The target is a Cupin 2 conserved barrel domain protein from Methanomicrobiales.

Target sequence: MENQNIAEFLDKGRAFFSAEVAGRRIVWYPNPAWAGVTLADLASGADTNGSFSTHLVRLQKNCEVPDHLHESQWEWNAVLDGRGKMILDGQEIPFKSGDTFTTPPGVRHTVVADKEDVVLLAVFAPGPK

Starting binder sequence: NNLNEQLLIIILADIIVRAIRELADLVEEEDDEDGEEEREEIKNIAKDILDDIAEALKKGGLDFGPLIDVMKIVVDLFFDKKEKN

Folding the sequences together gives this model.
């Protein structure tokens, strides 16, 4: 059985590259602080009048989004592809494609990719403009 | 205070993605031509429902269109199957 690789997903056809969110095509860029983390900003707080922002996060295998928190934002993630684990307030929680997890404001968390790349859909609420 | 709106956004996103995952799982096990046609039809129905949700929310004063656009991508991703020939 062949698993869908997120790199293949990102490189797939006109439908993905022509996809638009808030009237803009998807553009990927590396996170300057965390090796192996690539981001795409979908909807900004400006697009939603401050209500939320949405992002794609690609986490390369053997990399992590290090322990951090967001003081005033809820963060929700859906795992679009891959397997890994989340460390939420010290508790390790495995995840796979289709799983979701929510991090309340002020709660420390880490996201770890192990044997395969991970792609997350992230929603932050609120989403400052 | 936007706490109710913040939670609404999170709950909506969570319900939608989990519903898409469940629906994709239900149709994934049928690989014949009838199953593939059913999968495509259900995928299109899901996208139409997402458009209706976005419109209803907008009429209610909540412009979640950008979130719904993202959910359509999730539909394509979860329903897309790659087969090697």
């Amino acid at each position: 059985m062949e698993n869908q690789n997120i790199a293949e997903f990102l490189d797939k056809g006109r439908a993905f590259f022509s996809a638009e969110v808030a009237g803009r095509r998807i553009v990927w860029y590396p996170n300057p602080a965390w090796a192996g983390v690539t981001l795409a900003d979908l909807a900004s707080g400006a697009d939603t009048n401050g209500s939320f922002s949405t992002h794609l996060v690609r986490l390369q295998k053997n990399c992590e989004v290090p322990d951090h928190l967001h003081e005033s934002q809820w963060e929700w993630n859906a795992v679009l592809d891959g397997r890994g684990k989340m460390i939420l307030d010290g508790q390790e929680i495995p995840f796979k494609s289709g799983d979701t997890f929510t991090t309340p404001p002020g709660v420390r968390h880490t996201v770890v990719a192990d044997k395969e790349d991970v792609v997350l859909l992230a929603v932050f609420a609120p989403g400052p403009k | 205070n936007n706490l109710n709106e913040q939670l609404l956004i999170i709950i909506l996103a969570d319900i939608i993605v989990r519903a898409i995952r469940e629906l994709a799982d239900l149709v994934e096990e049928e690989d014949d031509e009838d199953g593939e046609e059913e999968r495509e039809e259900i995928k299109n129905i899901a996208k139409d429902i997402l458009d209706d949700i976005a419109e209803a929310l907008k009429k209610g004063g909540l412009d979640f269109g950008p979130l719904i656009d993202v959910m359509k991508i999730v539909v394509d991703l979860f329903f897309d199957k790659k087969e090697k020939n």

All structures and outcomes here are computed predictions of the complex, not laboratory measurements.

## Design 1

Q: What does Ala13Gly/Asp14Asn do in the binder's first helix?

A: It comes out far behind the starting design in the prediction. Ala13 rests against target Trp76, which glycine hardly reaches. Asn14 keeps aspartate's hydrogen bonds to target Trp76 and Thr100 but loses its packing against Thr100. Glycine's poor helix propensity, the missing methyl or the lost charge could each contribute. The start remains the incumbent, our best design so far.

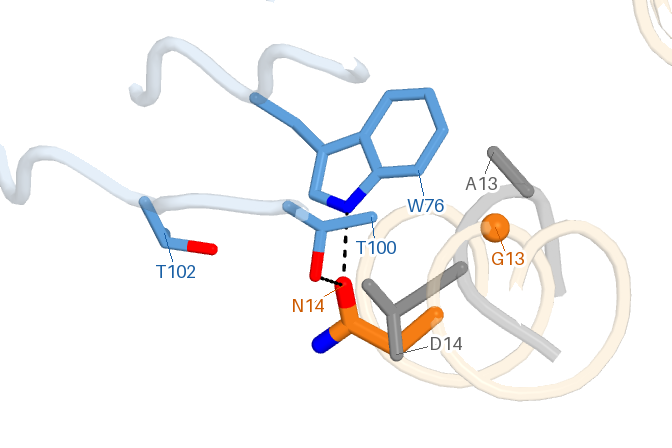
Asp14Asn and Ala13Gly near target Trp76, Thr100 and Thr102, with old side chains gray, new ones orange and target residues blue. Each close-up shows one of several predicted models, with close polar atoms joined by dashes; the text follows the consensus of the predictions, so the two can differ.

## Design 2

Q: How does Ala13Leu/Val70Ala/Lys82Arg fare?

A: It ranks far worse and is discarded. In the incumbent, Ala13 meets target Trp76, Val70 in helix 3 meets target Val21, Leu42 and Leu121, and loop residue Lys82 only grazes the target. The variant cannot be placed reliably, so its contacts are unknown. Crowding by leucine is one possibility.

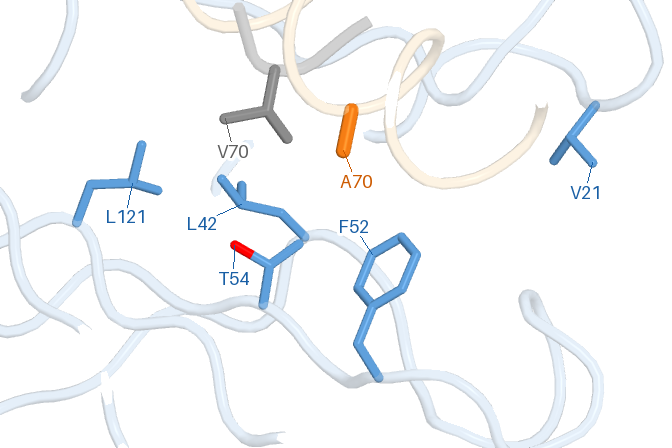
Val70Ala with target Val21, Leu42, Phe52, Thr54 and Leu121.

## Design 3

Q: What about Asp69Glu/Val70Ala, both in helix 3?

A: The pair is predicted to strengthen binding and becomes the incumbent. Ala70 keeps target Leu121 and trades Val21 and Leu42 for Thr54. Asp69 brushed target Glu20 and Ala22, while Glu69 has no lasting contact. Binder Ile10 also gains target Trp74, and Pro66 gains Phe52. A smaller residue at 70 may seat the helix better, though the credit belongs to the pair. Val70Ala alone probably does not explain design 2.

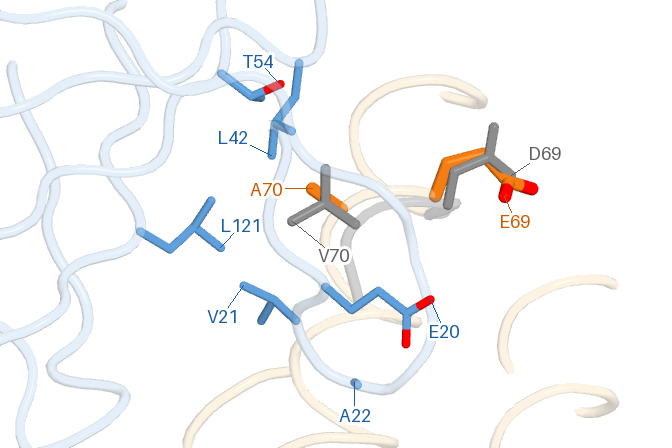
Val70Ala and Asp69Glu with target Glu20, Val21, Ala22, Leu42, Thr54 and Leu121.

## Design 4

Q: What follows from Ala13Phe/Lys81Tyr/Glu83Ser?

A: The complex is predicted to be strongly destabilized, and the incumbent stands. Phe13 reaches beyond target Trp76 to Phe52 and Val123, but the binder shifts and its Val17 loses target Ala78. In the terminal loop, Tyr81 forfeits lysine's salt bridge to target Asp81, and Ser83 gives up a faint contact. Both the ring's bulk and the lost charge pair are plausible costs.

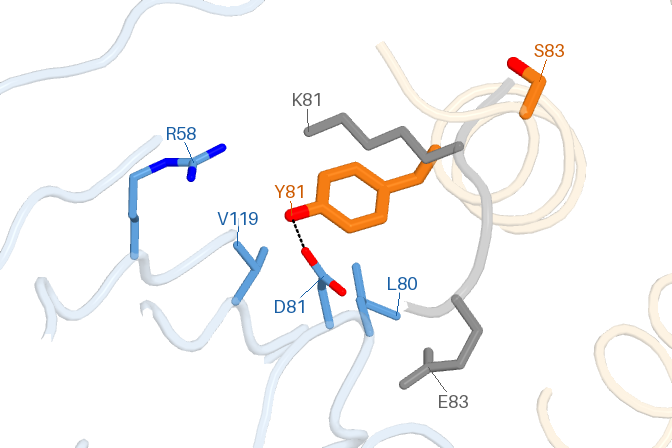
Lys81Tyr and Glu83Ser near target Arg58, Leu80, Asp81 and Val119, with the old binder laid onto the new pose.

## Design 5

Q: Does Asn2Glu/Gln6Thr change anything?

A: The ranking hardly moves, so neither mutation is kept. Binder position 2 has no steady partner either way. In helix 1, the shorter Thr6 retains target Trp74 and Ala125 but loses Pro126. That contact seems dispensable, as do the hydrogen bonds from binder Asn1 to target Gly50 and Ser51, which also disappear.

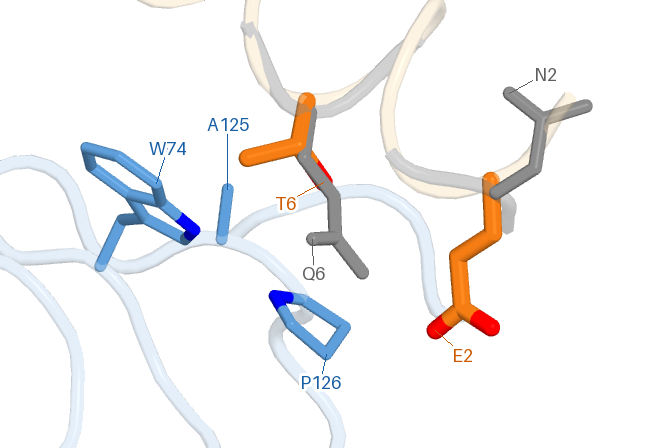
Gln6Thr and Asn2Glu with target Trp74, Ala125 and Pro126.

## Design 6

Q: Where does Ala13Asn/Asn85Asp land?

A: It lands far behind the incumbent in the prediction and is dropped. No trustworthy binding arrangement emerges. The binder's terminal Asn85 had no regular partner, so suspicion falls on position 13, where a larger, polar amide replaces a methyl against target Trp76.

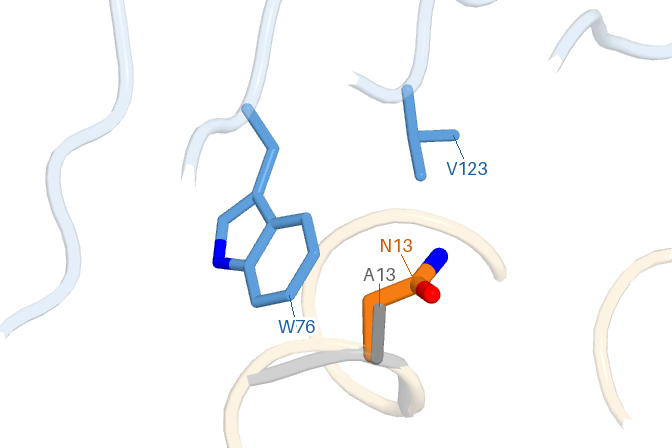
Ala13Asn near target Trp76 and Val123, with the variant laid onto the earlier design's pose.

## Design 7

Q: How does Glu5Met/Lys47Arg/Asp63Leu compare?

A: It ranks level with the incumbent, which stays. Met5 cannot make glutamate's hydrogen bond to target Ser51. Position 47 in helix 2 remains unengaged, and loop residue Leu63 loses aspartate's slight touch on target Phe52. The Ser51 bond appears to matter little.

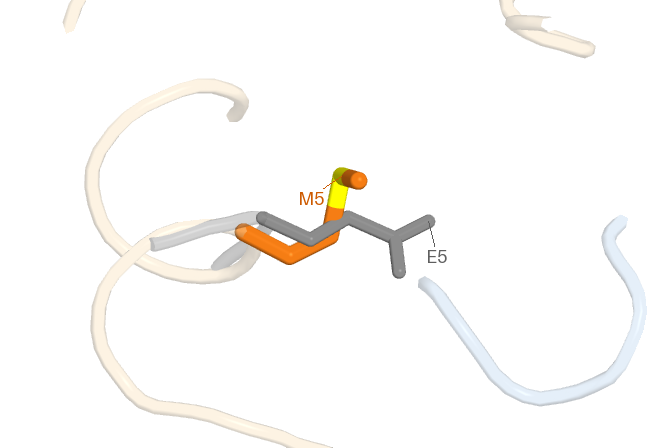
Glu5Met, with the old binder laid onto the new pose and no target residue close enough to draw.

## Design 8

Q: What happens with Ile9Ala/Ala13Ser in helix 1?

A: Predicted binding is essentially unchanged, and the pair is set aside. Ala9 keeps target Phe52 but loses Ser51, while Ser13 still lies against Trp76. The binder shifts, bringing its Ile10 against target Val123 and Ala125, which may compensate. Serine is close to alanine in size, suggesting that fit matters more at 13 than strict hydrophobicity.

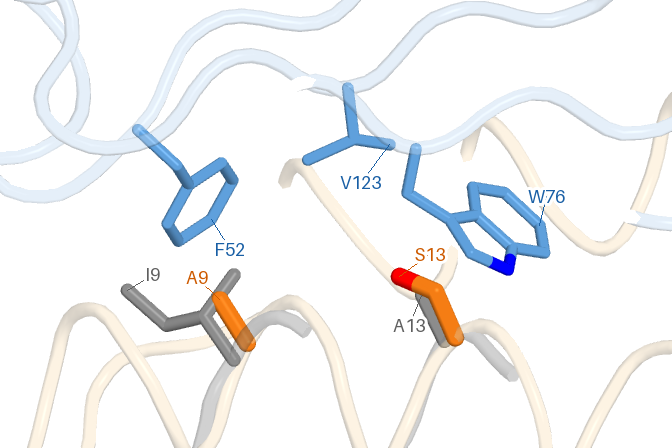
Ile9Ala and Ala13Ser near target Phe52, Trp76 and Val123, with the old binder laid onto the new pose.

## Design 9

Q: What is the effect of Asn1Leu/Asp14Val/Pro66His?

A: It is predicted to weaken binding greatly and is not kept. The variant's placement is too uncertain to read. Valine cannot make Asp14's hydrogen bonds to target Trp76 and Thr100, and histidine replaces a compact proline set against target Thr48 and Phe52. Leu1 removes a polar partner for target Ser51, probably a lesser cost given design 5.

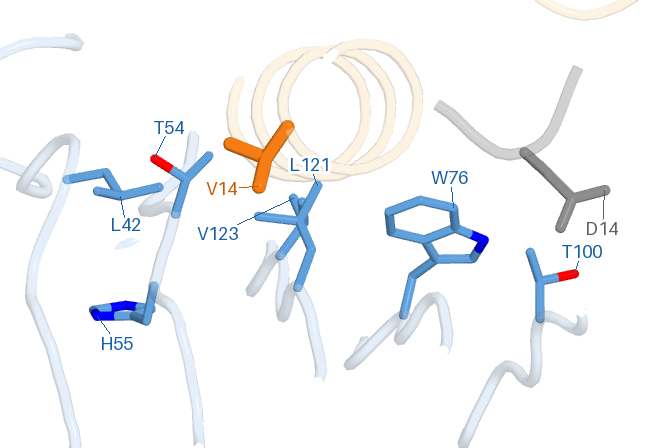
Asp14Val with target residues including Trp76, Thr100 and Val123, the variant laid onto the earlier design's pose.

## Design 10

Q: And Glu5Arg/Asp80Gln?

A: The prediction shows a tie, leaving the incumbent in place. Arg5 hydrogen-bonds to target Ser51 as glutamate did, since a hydroxyl can both donate and accept. Binder position 80, previously unengaged, now just grazes target Phe9. Neither site seems to need a negative charge.

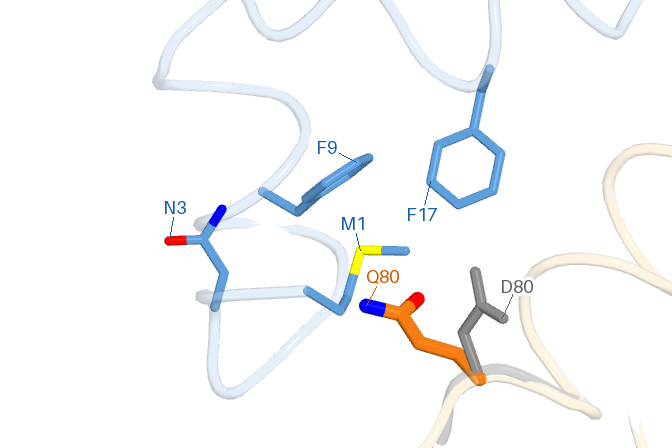
Asp80Gln near target Met1, Asn3, Phe9 and Phe17, with the old binder laid onto the new pose.

## Design 11

Q: What do we get from Glu5Asp/Leu67Ile?

A: We get a design that ranks far worse and is discarded. It has no dependable docked structure. Glu5 bonded to target Ser51, and Leu67 in helix 3 leaned on target Phe52. Since position 5 tolerated methionine and arginine, isoleucine's branching near the backbone is the likelier problem, although aspartate is also a poorer helix former than glutamate.

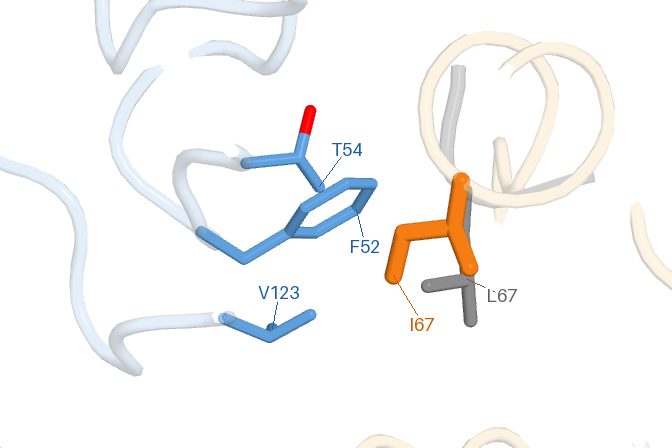
Leu67Ile near target Phe52, Thr54 and Val123, with the variant laid onto the earlier design's pose.

## Design 12

Q: How does Asp14Glu/Asp76Tyr/Leu77Lys perform?

A: It ranks about even, so nothing is carried forward. In a shifted pose, Glu14 preserves the hydrogen bonds to target Trp76 and Thr100. Binder Tyr76 finds target Phe9, where aspartate had no partner. Lys77 keeps leucine's contact with target Leu80, bonds to that residue's backbone and reaches target Asn3 and Ile6. Losses elsewhere, including binder Val17 against target Ala78, may offset these gains.

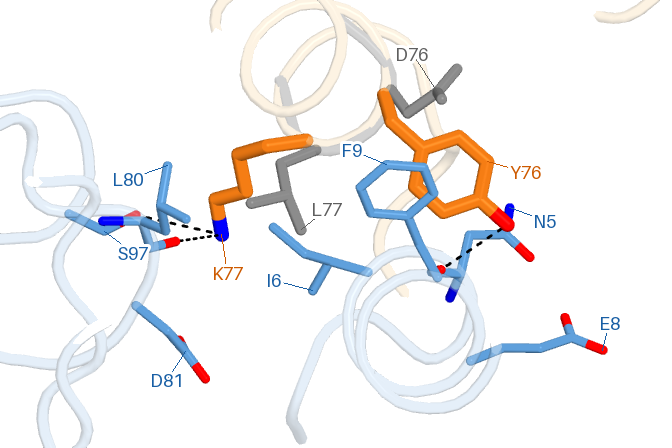
Leu77Lys and Asp76Tyr with target residues including Ile6, Phe9 and Leu80, the old binder laid onto the new pose.

## Design 13

Q: What comes of Asp14Ile/Lys47Trp/Pro66Phe?

A: Binding is predicted to be much weaker, and the incumbent holds. No credible pose is found. Binder Lys47 had no steady contact to lose. As in design 9, though, position 14 can no longer hydrogen-bond to target Trp76 and Thr100, and a larger ring replaces Pro66 beside target Thr48 and Phe52. Because these changes coincide both times, their costs cannot be separated.

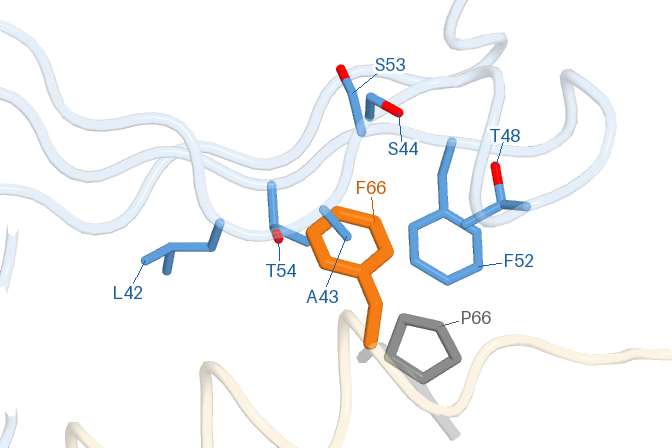
Pro66Phe with target residues including Thr48, Phe52 and Thr54, the variant laid onto the earlier design's pose.

## Design 14

Q: How does Arg21Lys/Asn44Gln/Leu77Ile turn out?

A: It comes out ahead in the prediction and takes over as the incumbent. Lys21 in helix 1 sits against target Gly98 as arginine did, and Ile77 in helix 3 meets target Leu80 as leucine did. Position 44 in helix 2 stays clear of the target. Charge and hydrophobic character are conserved, and the contacts do not explain the gain.

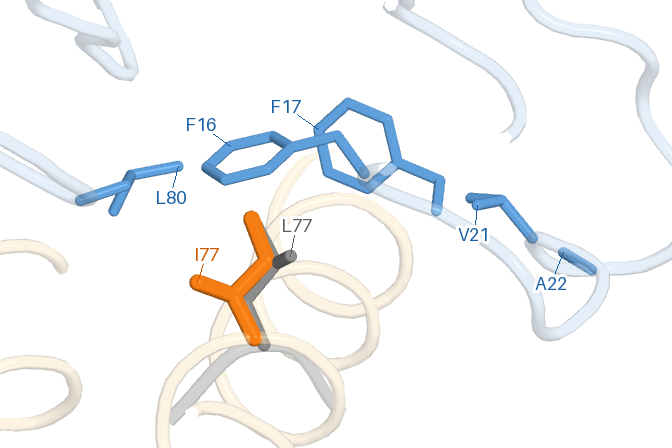
Leu77Ile with target Phe16, Phe17, Val21, Ala22 and Leu80.

## Design 15

Q: What does Lys47Phe/Phe78Tyr do?

A: It leaves predicted stability about where it was and is not adopted. Binder position 47 again stays out of the interface. Tyr78 keeps phenylalanine's contact with target Leu80 and adds hydrogen bonds to the backbone of target Val79 and Gly98, while binder Ile73 loses target Phe17. The new bonds may only repay the cost of taking a hydroxyl out of water.

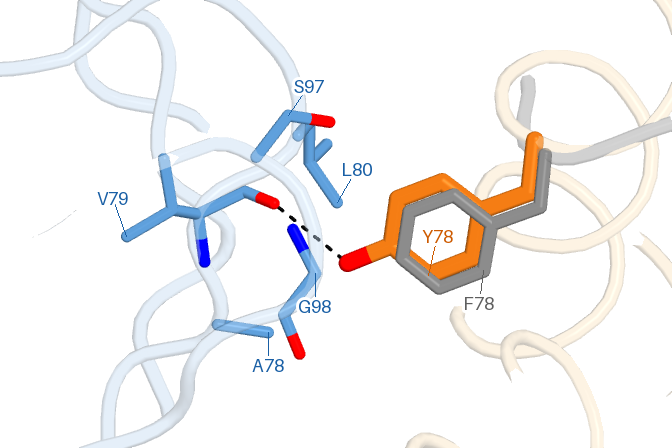
Phe78Tyr with target Ala78, Val79, Leu80, Ser97 and Gly98.

## Design 16

Q: Where does Ala13Val/Glu69Trp/Ile77Trp rank?

A: It ranks worse, and the incumbent is retained. Val13 still meets target Trp76. Trp69 spreads over target Val21, Ala22, Arg24, Ile26 and Leu42, an area glutamate only skimmed, and Trp77 extends beyond target Leu80 to Phe16, Asp81 and Val119. Yet binder Ala70 loses target Thr54 and Leu121, and Val17 loses Ala78. The added bulk may prop the helices away from their close fit.

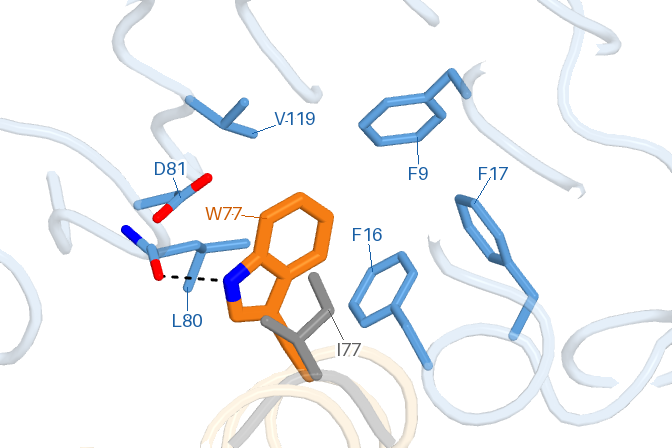
Ile77Trp with target Phe9, Phe16, Phe17, Leu80, Asp81 and Val119.

## Design 17

Q: What is the result of Gln6Thr/Arg18Lys/Ile77Val?

A: It draws level in the prediction, so the incumbent stays. Thr6 again keeps target Trp74 and Ala125 without Pro126. Lys18 in helix 1 touches target Thr100 but lacks arginine's hydrogen bond to it. Val77 holds on to target Leu80 and adds Ile6. These sites appear to tolerate modest trimming.

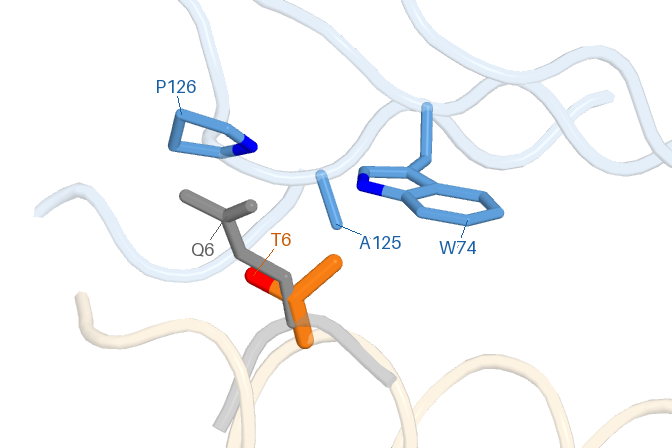
Gln6Thr with target Trp74, Ala125 and Pro126.

## What the predictions favor

The best overall is design 14, which carries Arg21Lys/Asn44Gln/Asp69Glu/Val70Ala/Leu77Ile. It ranks far better than the start, and its interface is predicted with confidence.

Final binder sequence: NNLNEQLLIIILADIIVRAIKELADLVEEEDDEDGEEEREEIKQIAKDILDDIAEALKKGGLDFGPLIEAMKIVVDIFFDKKEKN

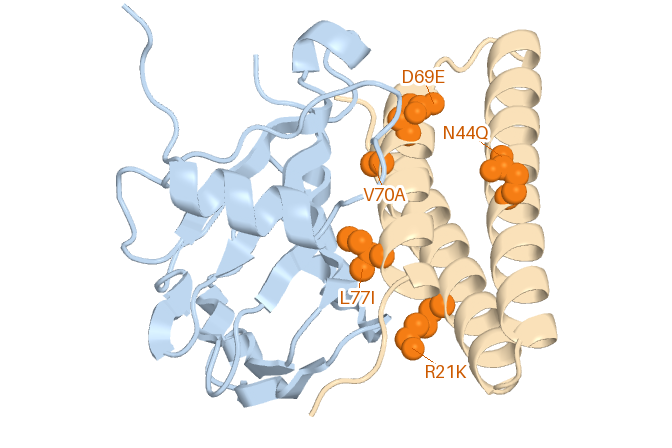
The whole final complex, with the target pale blue, the binder pale orange and side chains that differ from the start as orange spheres.

Mutations always came in groups, so preferences at single positions are inferences. On helix 1, the predictions favor hydrophobic residues against the target's two tryptophans: binder Leu3, Leu7 and Ile10 at Trp74, and Ile10, Ala13 and Val17 at Trp76. Position 13 appears to need a small side chain, alanine or serine. Position 14 is best left as aspartate or glutamate, hydrogen-bonding to target Trp76 and Thr100.

On helix 3, they favor Pro66 and Leu67 against target Phe52, and a small Ala70 against Thr54 and Leu121. Binder Val74, Ile77 and Phe78 cover target Leu80, with some latitude at 77 and 78, and the binder's Lys81 pairs with target Asp81.

Designs with glycine or anything larger than serine at 13 rank worse, as do those with a non-acidic residue at 14, an aromatic ring at 66 or isoleucine at 67. Avoid these, and avoid adding bulk merely to touch more of the target, since the predictions favor a close fit of the two helices over extra reach.